The target is ADP-ribosylation factor-like protein 15.

Target sequence: MSEHMQLSLALCRIGLYTCFRALCCKGPPPPRPEYDVVCIGLTGAGKTSLLSRLCSEGSDGIVPTTGFSIKAVPFPNAILNVKELGGADNIKKYWSRYYQGSQGVVFVLDSASSDEELEAARNELHSALQHPQLCTLPFLILANHQDKPAARTTNQVKKYFELEPLARGKRWVLEGSSTDNLEAVKESFGQFISLLEDKDTEPARI

Starting nanobody, numbered sequentially rather than by an antibody scheme: DVQLVESGGGLVQPGGSLRLSCAASESTISKYIMAWYRQGPGEQRELVAVIYLSGRTEYADSVKGRFTISRDNAKNMVYLLMSNLRPEDTAVYYCNRANGGPWGQGTQVTVSS

Computed backbone of the complex, before any changes:
Amino acid sequence: MSEHMQLSLALCRIGLYTCFRALCCKGPPPPRPEYDVVCIGLTGAGKTSLLSRLCSEGSDGIVPTTGFSIKAVPFPNAILNVKELGGADNIKKYWSRYYQGSQGVVFVLDSASSDEELEAARNELHSALQHPQLCTLPFLILANHQDKPAARTTNQVKKYFELEPLARGKRWVLEGSSTDNLEAVKESFGQFISLLEDKDTEPARI
Amino acid sequence: DVQLVESGGGLVQPGGSLRLSCAASESTISKYIMAWYRQGPGEQRELVAVIYLSGRTEYADSVKGRFTISRDNAKNMVYLLMSNLRPEDTAVYYCNRANGGPWGQGTQVTVSS
């Protein structure tokens, strides 16, 4: 076999190997971007159940001794590192520690709760929307427990929480959610991820 | 269900080093954000280090620059390399998923002259 034929066969083998790896390789695309988000809301809003279902874990995890957990929630376009803060009021002093470095906020409320509980959720959301570390971040607001007969519509929640005047100029999404309709929840997170993609163009400042 | 076994603790002098290991059984840990925690005498358990799915790491301020968390998904292992140890690092060290789960027995690290 001539040297030219041997060289041609070697180059052909390299080309076939490269093509085969591109077609069959398990790792050619770059990793999905990761975004750090904080998930807040009062106890009983369904934060843990919703996040566990999105992760396909099957059961609620126990919140660690520090009063928070971190879940990796995969989506087609991104991985969200969700810092779920414990809903117990005794850990609120630690919340600002976990807000640092967050790129977005998921706020979960119980849309079927009593008026008193809903007002408490309103106060919590208003505080978050005005918090110095959160006020410039995109918000996903989930009016959870839409499967319950007492659930408020998103329009009722929007009016009750006075979101239009308070959230003017902010990037936010308000959607209904329930663990019974995870596809709708994933769509809501898709809209949120679109807001996160816009935010990651440049950090605010040093 | 994931069962985690910590090892590698011991008695060490100040300025010394230890490498803790966390062996997972029954299930792979490659899908989970993993963390090391510690609990000193009479204290609450505190988060020490976190390793994300991407391999990005975070540390408590008290250990930043001295501790390094790593993982080997093929061996189903998580590690904590502790350098320049101080007496205040004395604790039982635990590994767990960052989203919670059953605690193992932990491994004792004692730093004293």
């Amino acid at each position: 076999m001539s040297e030219h034929m041997q060289l041609s066969l070697a180059l052909c083998r390299i080309g076939l190997y490269t093509c085969f790896r591109a077609l069959c390789c398990k790792g050619p695309p770059p990793p999905r971007p990761e975004y750090d988000v904080v998930c807040i809301g009062l106890t009983g809003a369904g934060k843990t159940s919703l996040l566990s279902r999105l992760c396909s874990e099957g059961s609620d995890g126990i919140v660690p001794t520090t009063g928070f957990s971190i879940k990796a929630v995969p989506f087609p376009n991104a991985i969200l590192n969700v810092k779920e803060l414990g809903g117990a009021d005794n850990i609120k002093k630690y919340w600002s520690r976990y807000y640092q470095g967050s790129q977005g906020v998921v706020f979960v409320l119980d849309s079927a709760s009593s008026d008193e509980e809903l007002e408490a959720a309103r106060n919590e959301l208003h505080s978050a929307l005005q918090h110095p570390q959160l006020c410039t971040l995109p918000f996903l607001i989930l009016a959870n427990h839409q499967d319950k007969p007492a659930a408020r519509t998103t329009n009722q929640v929007k009016k009750y929480f006075e979101l239009e005047p308070l959230a003017r100029g902010k990037r936010w999404v308000l959607e209904g959610s329930s663990t019974d309709n995870l596809e709708a929840v994933k769509e809501s997170f898709g809209q949120f991820i679109s807001l996160l993609e816009d935010k990651d163009t440049e950090p605010a400042r040093i | 269900d994931v069962q985690l076994v910590e090892s590698g603790g011991g008695l060490v002098q100040p300025g010394g080093s230890l490498r803790l290991s966390c062996a997972a059984s029954e299930s792979t840990i490659s899908k989970y954000i993993m963390a090391w925690y510690r609990q000193g005498p009479g204290e609450q358990r505190e988060l020490v280090a976190v390793i994300y799915l991407s391999g990005r790491t975070e540390y408590a301020d008290s250990v930043k620059g001295r501790f390094t968390i790593s993982r080997d998904n093929a061996k189903n292992m998580v590690y904590l390399l502790m350098s320049n140890l101080r007496p205040e690092d004395t604790a039982v060290y635990y590994c767990n998923r960052a989203n919670g789960g059953p605690w193992g027995q932990g491994t004792q690290v004692t730093v004293s002259s």

All structures and binding outcomes here are computed predictions, not measurements.

After the mutations I to L at position 33 in the binder's CDR1 and N to F at position 99 in its CDR3, does predicted binding go down? Yes, it does. The mutant reshapes one hydrophobic side chain and trades a polar amide for an aromatic ring. Neither it nor the starting design settles into a reliable position on the target, so contacts cannot explain the drop. The starting design remains the template, the best design so far and the one on which the next mutant is built.

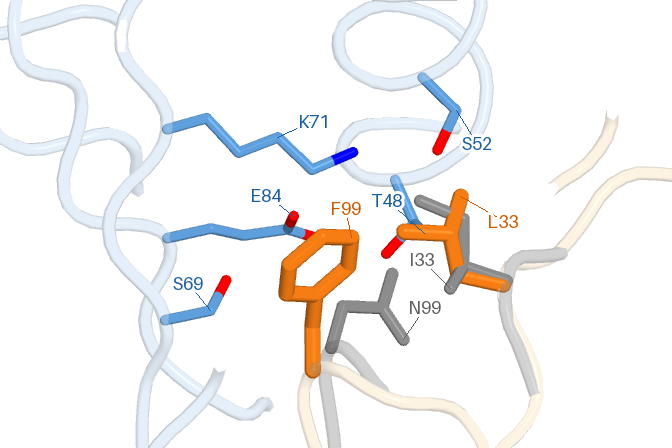
I to L at position 33 and N to F at position 99 near target S69, K71 and E84, with old side chains gray, new ones orange and target residues blue. Throughout, dashed lines are the polar contacts of just the one model drawn; the text follows the consensus of the predictions, so the two can differ.

Is predicted binding gained or reduced with A to K at position 98, in CDR3? Reduced. A small methyl group gives way to a long, positively charged side chain, but the binder's placement is uncertain with either one and the cause is unclear. The template keeps A98.

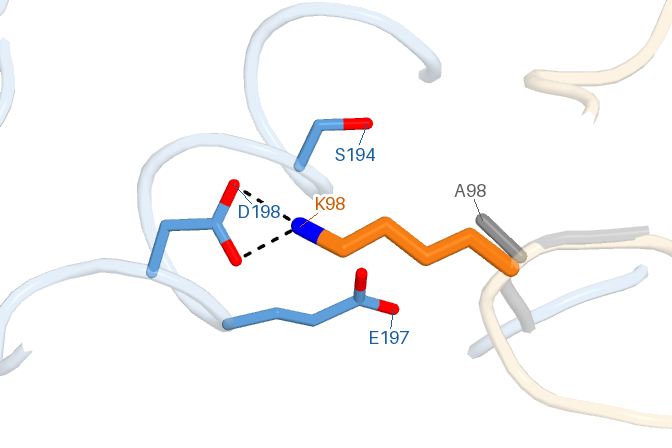
A to K at position 98, with target S194, E197 and D198.

With Y to E at position 52, in CDR2, is the binder expected to become less sticky toward the target? Yes, less sticky. The mutation gives up a broad aromatic surface for a negative charge. There is no dependable model of the complex before or after to show which matters, and Y52 stays.

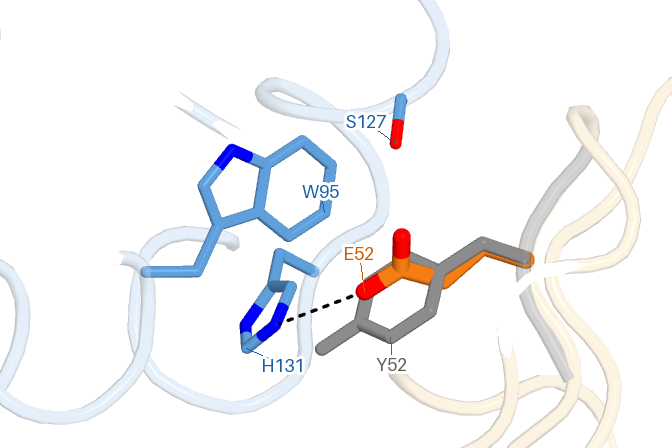
Y to E at position 52, with target W95, S127 and H131.

After the mutation S to D at position 54, also in CDR2, does computed binding fall? Yes, it falls. Aspartate puts a negative charge where serine has a neutral hydroxyl. The binder still finds no well-defined site, so the loss cannot be traced to a target residue, and the mutation is dropped.

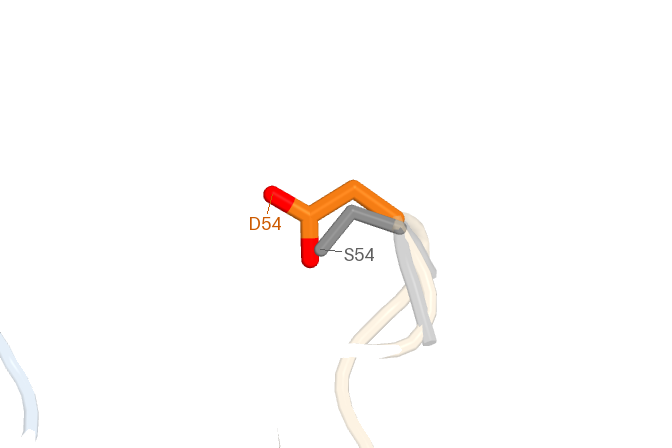
S to D at position 54, with no target residue near enough to draw.

Does R to Y at position 56, in CDR2, raise or reduce predicted binding? It reduces it. Tyrosine offers a ring for packing but lacks arginine's positive charge. With both placements in doubt, no particular contact can be blamed, and the template is unchanged.

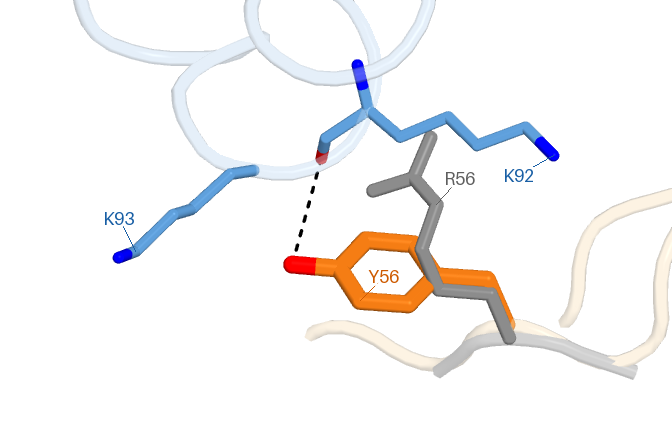
R to Y at position 56, with target K92 and K93.

With S to M at position 54, in CDR2, does the modelled binder become less sticky? Yes, it does. A long hydrophobic side chain thus joins a short acidic one in doing worse than serine, though the docking is again too uncertain to show why. S54 is retained.

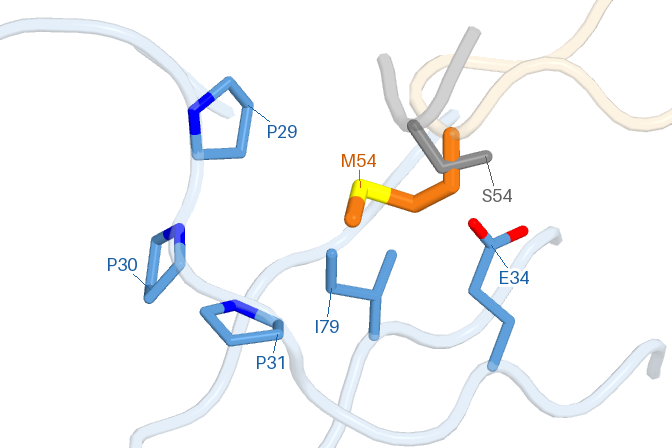
S to M at position 54, with target P29, P30, P31, E34 and I79.

After the CDR1 mutations Y to H at position 32 and I to V at position 33, does predicted binding go down? No, it goes up instead. Where the template has no clear placement, this mutant has a defined site. The binder's V33 rests against I70 and A72 on a target strand, while its H32 only grazes E57 in a target loop.

Valine is one carbon smaller than isoleucine and may fit this hydrophobic patch more comfortably. The two mutations arrive together, however, so neither can take the credit alone. Both are carried forward in the new template.

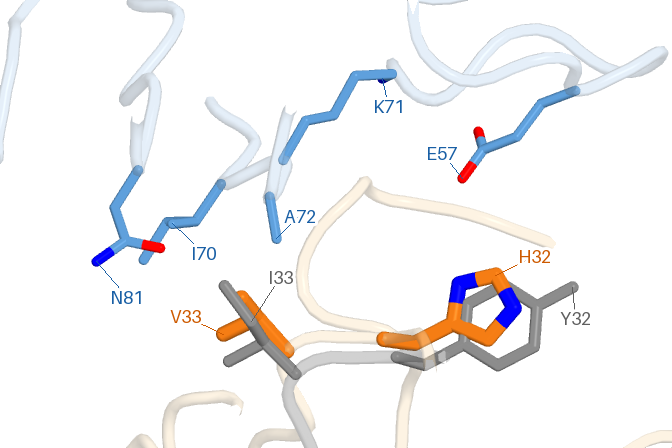
Y to H at position 32 and I to V at position 33, with target E57, I70, K71, A72 and N81.

Is predicted binding gained or reduced with Y to R at position 52, in CDR2? Reduced, by a wide margin. In the template, the binder's Y52 lies against N81 on a target strand, and with arginine the whole complex becomes uncertain. A flat ring can cover an amide side chain well, whereas a flexible, charged one is costly to bury. Since glutamate also did worse here, the position probably suits an uncharged aromatic residue. Y52 stays.

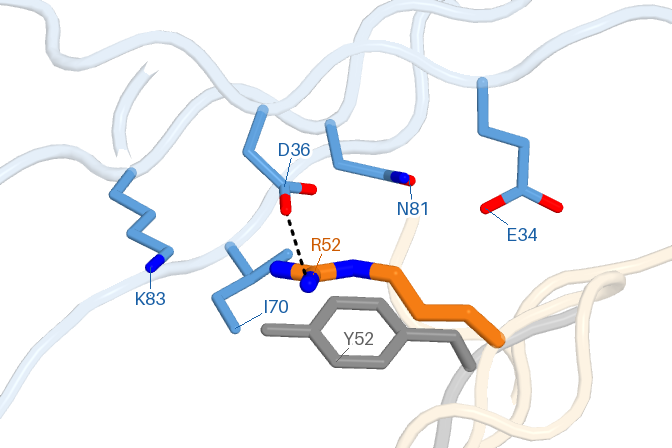
Y to R at position 52, with target E34, D36, I70, N81 and K83.

With V to I at position 33 in CDR1 and A to G at position 98 in CDR3, is the binder expected to become less sticky? Yes, much less. In the template, V33 contacts target I70 and A72, and the backbone of A98 hydrogen-bonds to the backbone of target I70. The mutant no longer docks convincingly.

Isoleucine's extra carbon may crowd the patch, and glycine's flexibility may loosen the backbone pairing. Either or both could be responsible, and neither mutation is kept.

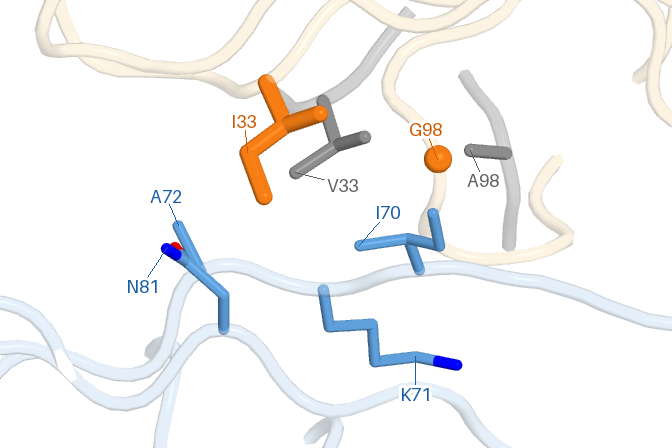
V to I at position 33 and A to G at position 98, with target I70, K71, A72 and N81.

After the mutations R to Y at position 56 in CDR2 and N to G at position 99 in CDR3, does computed binding go down? Yes, sharply. The template's R56 forms a salt bridge with target D36, and its N99 leans against target K71. Tyrosine cannot make that salt bridge, and glycine has no side chain to pack with. The mutant loses its defined placement, but the pair does not reveal which change costs more. The template stands.

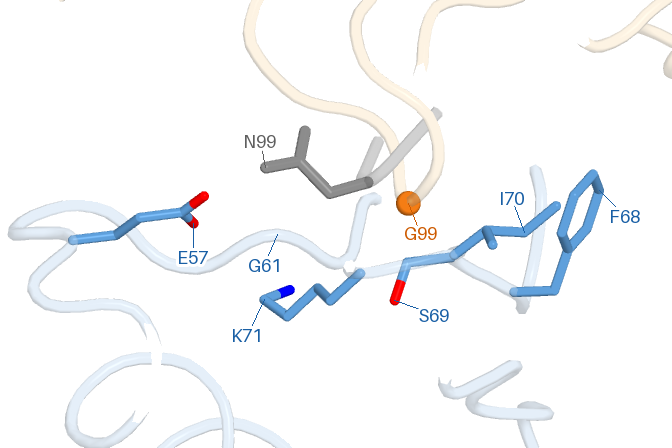
N to G at position 99, with target E57, F68, S69, I70 and K71.

Is predicted binding gained or reduced with T to A at position 57 of the binder, in CDR2? Gained. Neither threonine nor alanine makes a lasting contact with the target, so contacts do not account for the improvement. An indirect effect on the shape of CDR2 is possible, but that is only a guess. A57 joins the template.

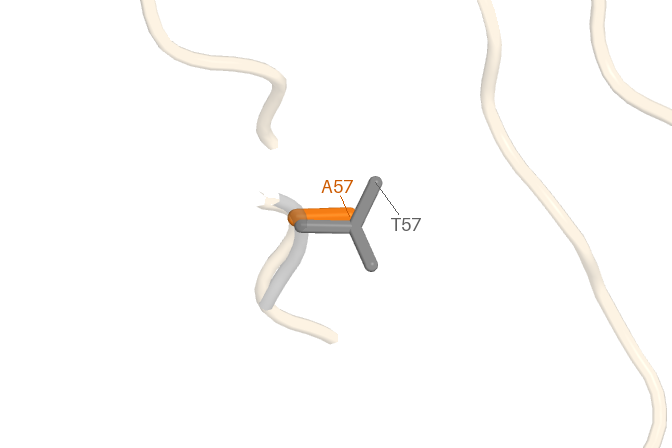
T to A at binder position 57, with no target residue near enough to draw.

With V to L at position 33, in CDR1, does the modelled binder become less sticky? Yes, far less. Valine sits against target I70 and A72, while the leucine mutant has no reliable placement. Because this mutation comes alone, it shows that being hydrophobic is not enough here.

Leucine is longer and branches farther from the backbone, so it probably fits the space poorly. A tight space would also agree with the uncertain docking of every design carrying isoleucine or leucine at this position. V33 is kept.

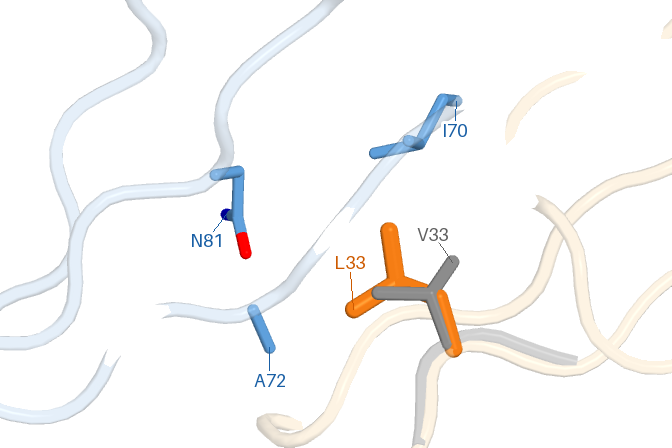
V to L at position 33, with target I70, A72 and N81.

After the mutation N to E at position 99, in CDR3, does predicted binding go down? No, it rises. The binder's N99 hydrogen-bonds to target E57 and packs against target K71. Glutamate keeps the packing, adds a salt bridge to K71 and makes a backbone-to-backbone hydrogen bond with target I70.

It also gives up the hydrogen bond to target E57 and brings a negative charge close to that acidic residue. The stronger engagement with the strand appears to outweigh these costs, and E99 enters the template.

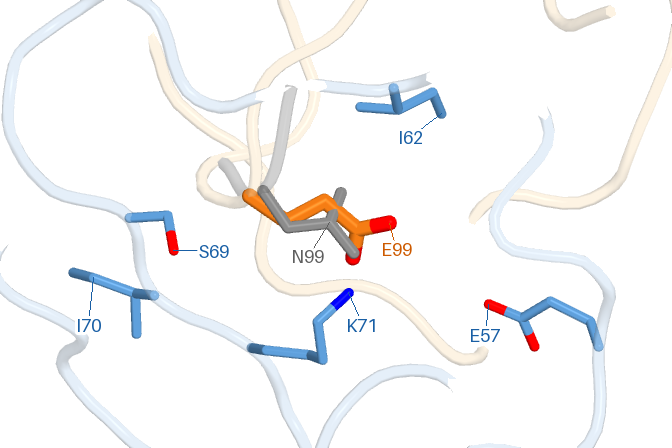
N to E at position 99, with target E57, I62, S69, I70 and K71.

Is computed binding gained or reduced with E to R at position 99, in CDR3? Reduced. Arginine removes the repulsion with target E57 and finds a salt bridge to target D60. However, it loses the packing and salt bridge with target K71 and the backbone bond to target I70, and its positive charge now sits near K71. Pairing with K71 on the strand seems to be worth more than reaching D60, so E99 stays.

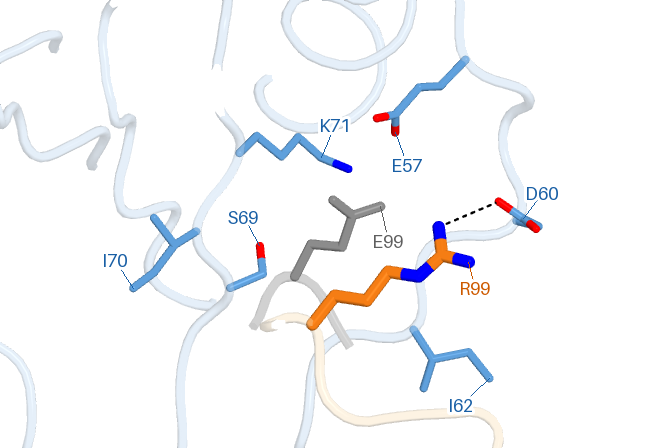
E to R at position 99, with target E57, D60, I62, S69, I70 and K71.

With R to E at position 56, in CDR2, is the binder expected to become less sticky? Yes, markedly so. The binder's R56 pairs with target D36, and reversing its charge leaves no dependable complex. Glutamate would likely be repelled by D36, which already has the binder's acidic E58 nearby. Both mutants with tyrosine here also did worse, consistent with a preference for positive charge. R56 is retained.

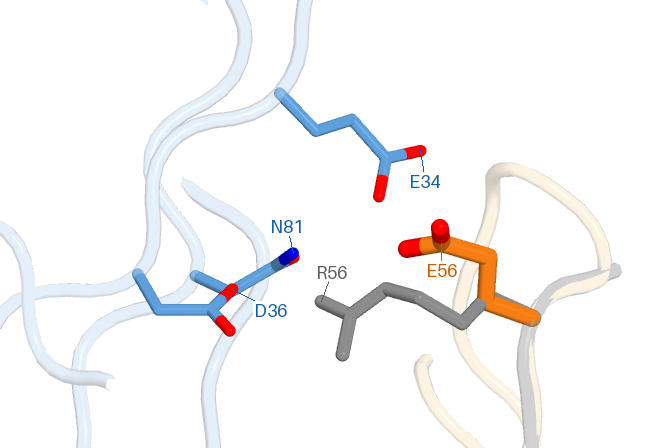
R to E at position 56, with target E34, D36 and N81.

The best design overall carries Y to H at position 32, I to V at position 33, T to A at position 57 and N to E at position 99. It is predicted to bind far better than the starting design, with moderate confidence in the modelled interface.

Its sequence: DVQLVESGGGLVQPGGSLRLSCAASESTISKHVMAWYRQGPGEQRELVAVIYLSGRAEYADSVKGRFTISRDNAKNMVYLLMSNLRPEDTAVYYCNRAEGGPWGQGTQVTVSS

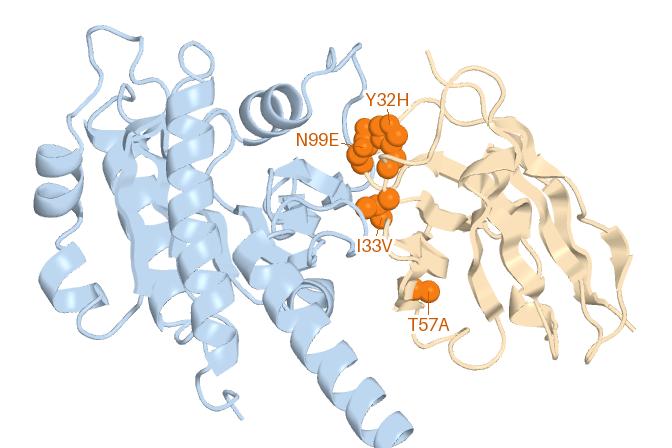
The whole final complex, with the target pale blue, the binder pale orange and side chains that differ from the start as orange spheres.

The predictions favor a binder that lies across the target's strands, centered on I70, K71 and A72. On the binder, a compact valine at position 33 suits target I70 and A72. V50 adds packing against target I70, and L53 against target A72 and I79, although neither was varied. The binder's A98 and E99 hold target I70 through backbone hydrogen bonds.

Around this core, the predictions favor matched polar partners: an acidic side chain at binder position 99 for target K71, and a basic one at position 56 for target D36. They also favor tyrosine at position 52 against target N81 and serine at position 54, which hydrogen-bonds to target E34. H32 and A57 belong to the best design, but neither has a clear role in contact.

The predictions argue against a larger side chain at binder position 33, a charge at position 52 and reversed charges at positions 56 and 99. Glycine at position 98 or 99 is also suspect, though each was tried only alongside another mutation.